An arginine on a surface loop of the target, a heme-binding protein, lay where the two chains of the antibody Fv met, touched by a heavy-chain tryptophan and paired with a light-chain glutamate. Every structure and every statement about binding here came from prediction, not measurement.

Target sequence: MTLTLADANRVIAGAIEKAEQIGARMNIAVCDAGGRLLAFQRMDGAMWAGSFGSQGKAMASAAFGRPSGDLTPRADHPTLRGIAAAEGNHMFYGQGAVPIFRQGVLIGACGVGGGSAQEDEDCARAGVEKL

Starting design: VH: QVQLVQSGAEVKKPGASVKVSCKASGYSLWSKPIHWVRQAPGQGLEWMGRIDPFYNNQKYAPRLQDRVTMTRDTSTSTVYMELSSLRSEDTAVYYCARLDLWQPNYWGQGTTVTVSS VL: DVVMTQSPLSLPVTLGQPASISCKSSQSVYNFYFGQHLNWFQQRPGQSPRRLIYEASSRDSGVPDRFSGSGSGTDFTLKISRVEAEDVGVYYCMQERQDPPTFGQGTRLEIK

Antibody residues carry the prefix H: or L: for the heavy or light chain, and target residues carry none. Numbering runs sequentially along each chain and follows no antibody scheme. In the starting model, CDR-H2 covered a patch between the P99 strand and the R125 helix, CDR-H3 lay over D70, P73 and that central arginine, R74, and CDR-L1 reached toward F64, T79 and I83. Each step was compared with the working design, the best one up to that point.

Step 1, L:F32Y in CDR-L1, was computed to be neutral. The phenylalanine had rested against T79, and the tyrosine did the same. Its added hydroxyl brought no evident benefit, and the replacement was not kept.

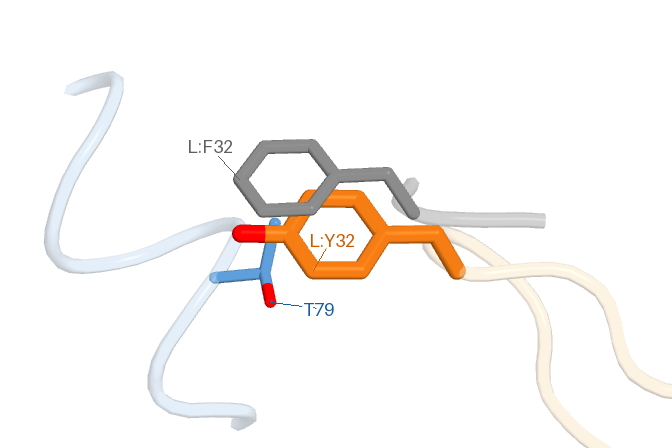
L:F32Y beside T79, with the old side chain in gray, the new one in orange and the target in blue. Here and below, any dashes link polar atoms that lie close in one sampled model; the discussion ignores those that don't recur across predictions.

In step 2, H:F54D in CDR-H2 was computed to be strongly unfavorable. The phenyl ring had lain across R125, V128 and E129 on one face of a helix, and with aspartate the antibody could not be placed reliably. An acid might have paired with R125, but it probably could not replace a ring covering valine and the aliphatic stems of the charged residues. H:F54 stayed.

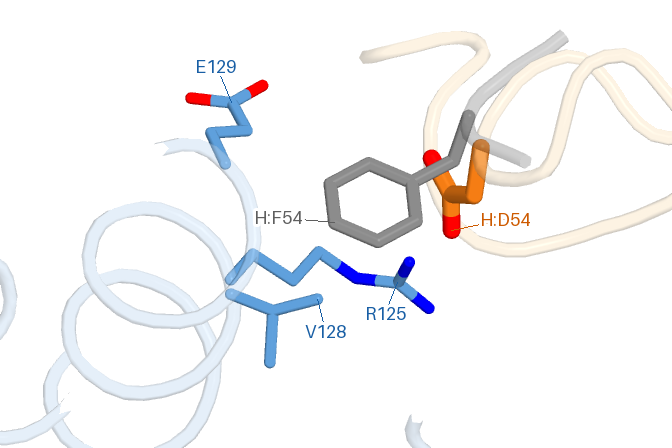
H:F54D, laid onto the earlier design's pose, with R125, V128 and E129.

Step 3 introduced H:K32Y in CDR-H1, and the computed effect was very unfavorable. The lysine had formed a salt bridge with D70, whereas the variant had no dependable binding geometry. Loss of the charge pair was a likely cause, although the bulk of the ring could also have contributed. The lysine was retained.

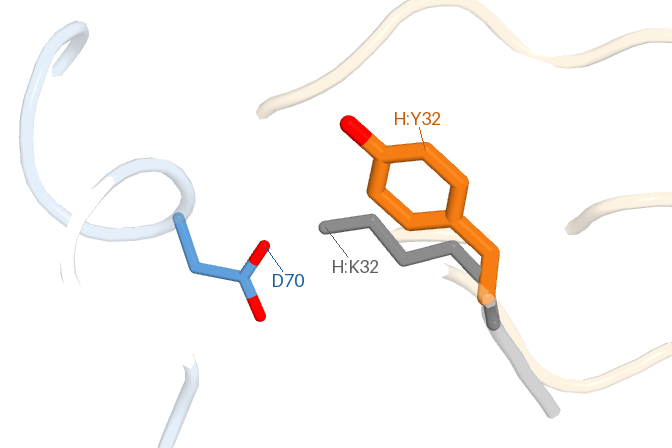
H:K32Y next to D70.

H:D100R in CDR-H3, step 4, was computed to be unfavorable by a wide margin. The aspartate had sat close to the like-charged D70, so reversing its charge might have turned repulsion into attraction. Instead, the prediction gave no trustworthy complex. The earlier contacts did not explain this, though the much longer arginine may have lacked room. The replacement was dropped.

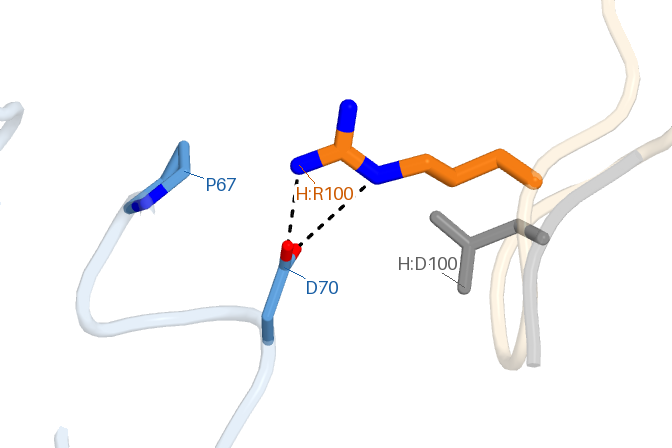
H:D100R with P67 and D70.

Step 5, H:F54G, came out as strongly unfavorable in the computation. Glycine removed the side chain that had covered R125, V128 and E129, and the antibody's placement became uncertain. Since no charge was introduced, this suggested that losing the ring could also have accounted for the aspartate result. The working design was unchanged.

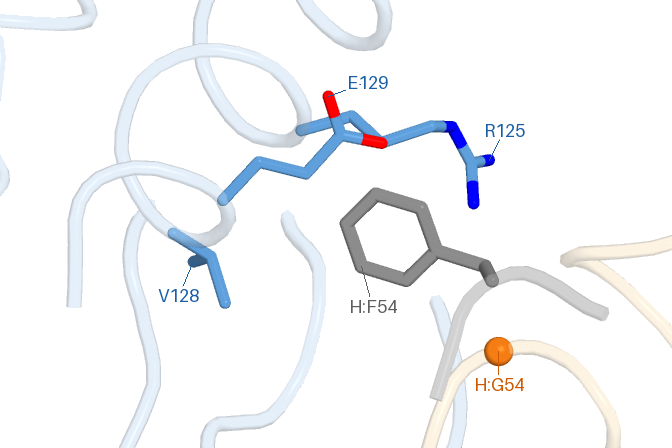
H:F54G facing R125, V128 and E129.

For H:F54Y in step 6, the computed outcome was again highly unfavorable. Tyrosine preserved the ring that had met the helix, yet no reliable arrangement emerged. Its hydroxyl may have been crowded or buried without a partner. Together, the replacements at this position pointed to a need for a nonpolar group of closely matched shape, and phenylalanine remained.

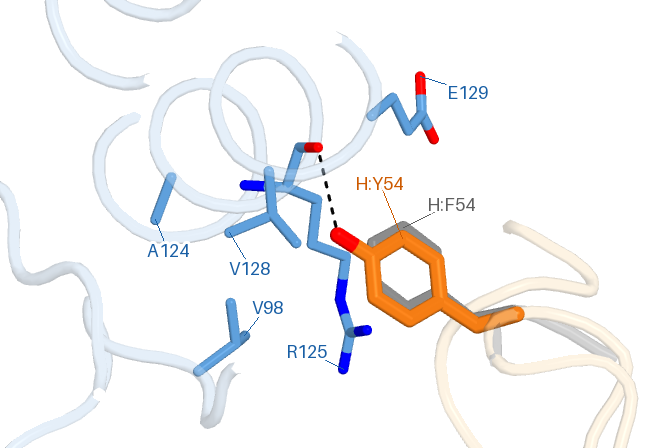
H:F54Y among V98, A124, R125, V128 and E129.

Step 7, H:Y55I at the neighboring CDR-H2 position, was computed to be severely unfavorable. The tyrosine had pressed against P99 and F101 while hydrogen bonding to the backbone of P99, and the variant could not be positioned with confidence. Isoleucine is hydrophobic but shorter and has no hydroxyl, so this strand probably called for the tyrosine's reach, its hydrogen bond, or both. H:Y55 was kept.

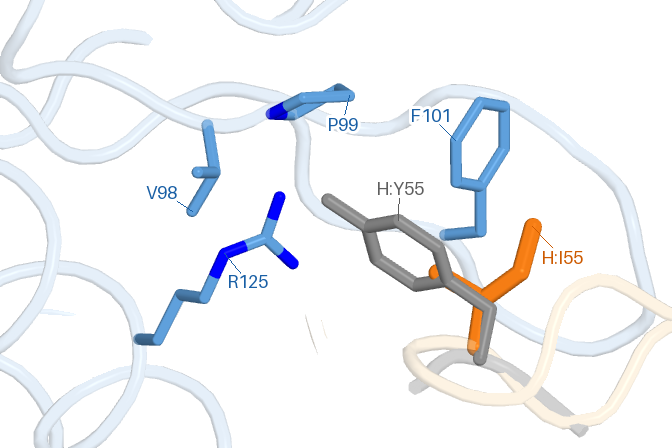
H:Y55I, superimposed on the earlier design's pose, with V98, P99, F101 and R125.

In step 8, L:F32E was computed to be favorable. Glutamate lay against T79 as phenylalanine had, while contacts shifted elsewhere: L:Y33 gained packing with T79 and L80, H:W30 settled against R125, and L:F34 lost touch with F64. Since tyrosine had made no difference, the position apparently did not need a ring. A flexible, polar side chain may have suited the threonine better and left room for L:Y33. This variant became the working design.

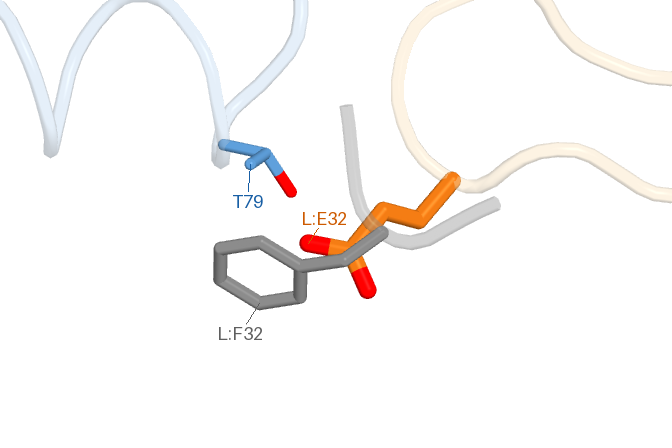
L:F32E beside T79.

Step 9 made the CDR-H2 replacement H:N57M, with a favorable computed result. Asparagine had made no consistent contact, whereas methionine reached F101, which H:Y55 also touched. A long, pliable, nonpolar side chain fits well against an aromatic ring and plausibly extended this hydrophobic patch. Elsewhere, H:S31 gained packing with R125, H:W30 lost its packing and backbone hydrogen bond there, and L:Y33 gained a backbone hydrogen bond to R74. The methionine was carried forward.

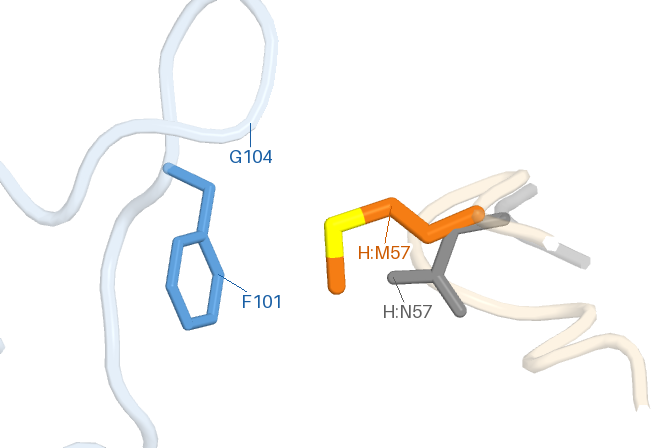
H:N57M with F101 and G104.

H:Q103F in CDR-H3, step 10, was computed to make little difference. Glutamine had no stable partner on the target, and phenylalanine came to rest on D70 and P73. However, H:W102 lost its contact with D70 and H:S31 its packing with R125. The new ring seemed to have traded contacts more than added them, and it was not adopted.

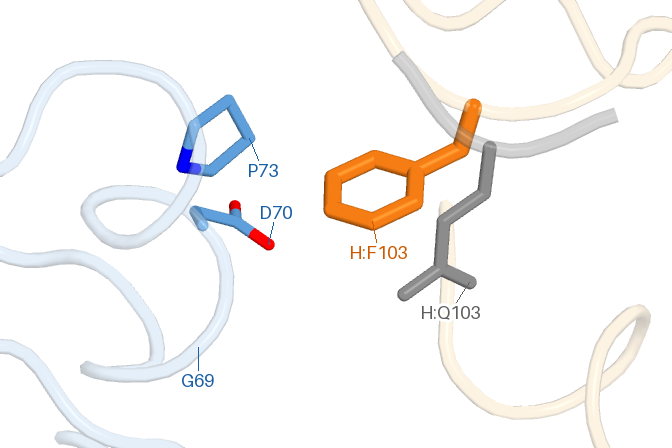
H:Q103F near G69, D70 and P73.

Step 11, L:E96S in CDR-L3, was computed to be favorable. Neither glutamate nor serine touched the target consistently, so direct contacts did not explain the gain. Around R74, L:Y30 formed a hydrogen bond and the L:E55 salt bridge disappeared, while H:W102 lost its contact with D70. The smaller, uncharged residue may have let nearby loops settle differently. It joined the working design.

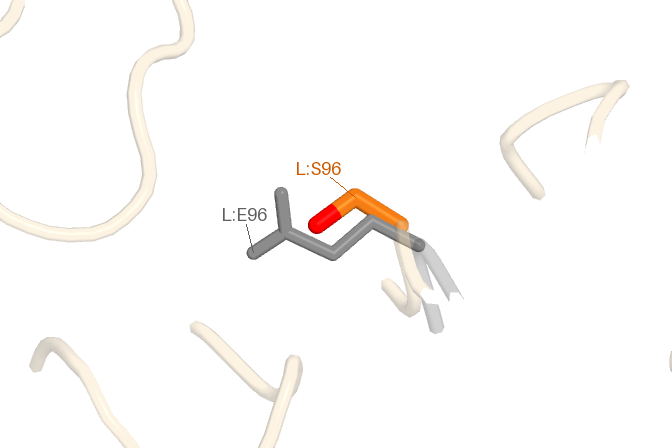
L:E96S, with no target residue near enough to be drawn.

In step 12, the computation found L:G35D in CDR-L1 unfavorable. Glycine had only grazed R74. Aspartate formed a salt bridge with it, and the L:E55 bridge returned, but R74 lost its hydrogen bond with L:Y30 and its backbone hydrogen bonds with L:E32 and L:Y33. The charge pairs apparently did not compensate for that network, and glycine's backbone freedom may also have mattered. The replacement was set aside.

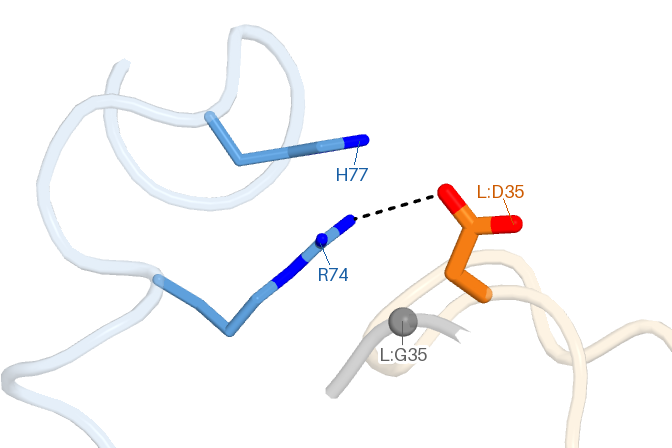
L:G35D with R74 and H77.

Step 13, L:N31D in the same loop, was computed to be neutral. Asparagine and aspartate, which are similar in shape, both made only glancing contact with R74. The added charge formed no salt bridge, and the working design kept asparagine.

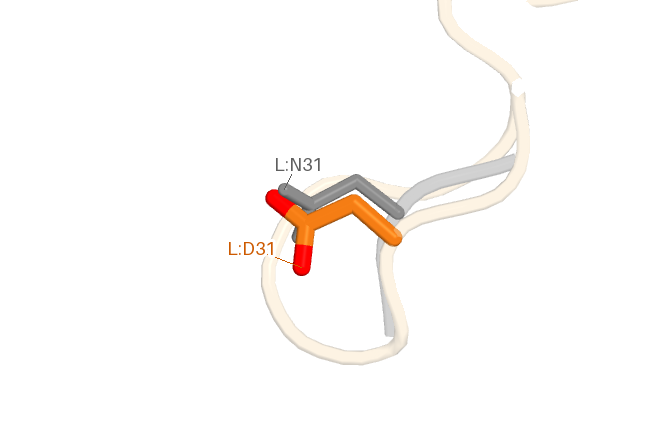
L:N31D, with no target residue within drawing range.

L:Y30F, made in step 14, was computed to be unfavorable. Removing the hydroxyl eliminated the hydrogen bond to R74 and left this CDR-L1 ring without lasting target contact. L:E32 also lost its backbone hydrogen bond to R74, while the L:E55 salt bridge reappeared. As in step 12, exchanging CDR-L1 hydrogen bonds for charge pairing seemed a poor trade, and tyrosine stayed.

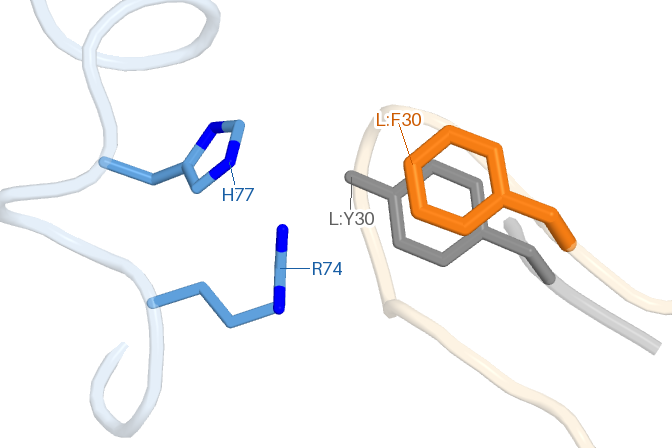
L:Y30F near R74 and H77.

Step 15 tested H:W102F in CDR-H3, which was computed to be about neutral. The smaller ring still lay against P73 and R74, suggesting that either aromatic could cover this loop. The L:Y30 hydrogen bond to R74 vanished without a clear penalty, so that bond alone probably did not explain step 14. Tryptophan was retained.

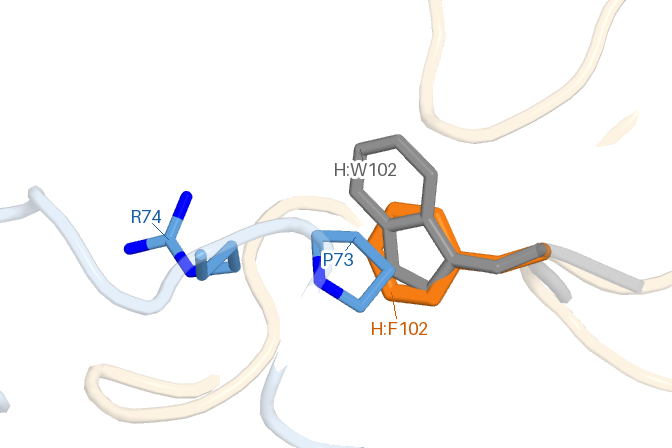
H:W102F against P73 and R74.

The best design overall was the one from step 11, carrying L:F32E, H:N57M and L:E96S. It was computed to be far more favorable than the start, and its interface was predicted with confidence.

Final design: VH: QVQLVQSGAEVKKPGASVKVSCKASGYSLWSKPIHWVRQAPGQGLEWMGRIDPFYNMQKYAPRLQDRVTMTRDTSTSTVYMELSSLRSEDTAVYYCARLDLWQPNYWGQGTTVTVSS VL: DVVMTQSPLSLPVTLGQPASISCKSSQSVYNEYFGQHLNWFQQRPGQSPRRLIYEASSRDSGVPDRFSGSGSGTDFTLKISRVEAEDVGVYYCMQSRQDPPTFGQGTRLEIK

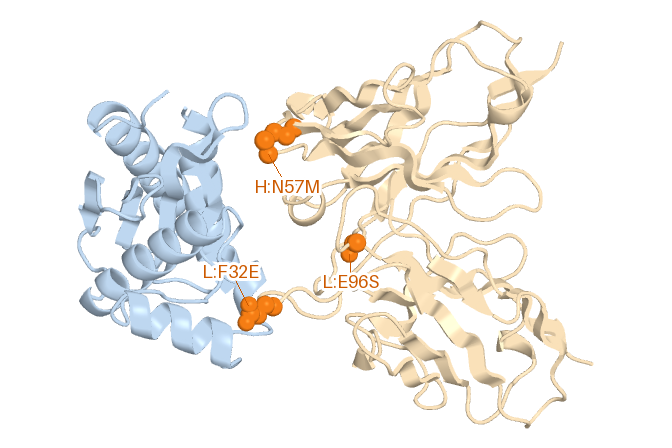
The whole final complex, with the target in pale blue, the antibody in pale orange and the side chains that differ from the start as orange spheres.

On the heavy chain, the predictions favored phenylalanine at H:54 against R125, V128 and E129, tyrosine at H:55 to cover P99 and F101 and bond to the strand backbone, and a flexible hydrophobe such as methionine at H:57 beside F101. They also favored lysine at H:32 opposite D70, and accepted either tryptophan or phenylalanine at H:102 over P73 and R74. H:Y27 and H:S31 added contacts around R125, although neither was varied.

On the light chain, the predictions favored surrounding R74 with hydrogen bonds from the L:Y30 hydroxyl and the backbone at L:E32 and L:Y33. Glutamate at L:32, which hydrogen bonded to T79 in the final model, was preferred to a ring, and serine at L:96 to glutamate. The untested aromatics L:Y33 and L:F34 supplied packing, the former on F64, T79 and I83 and the latter on R66, D70 and L71.

The replacements to avoid, by these predictions, were all those tried at H:F54, H:Y55 and H:K32, along with L:Y30F. Charge matching alone was also a poor guide: arginine at H:100 near D70 and aspartate at L:35 near R74 both looked complementary, yet both were computed to be unfavorable.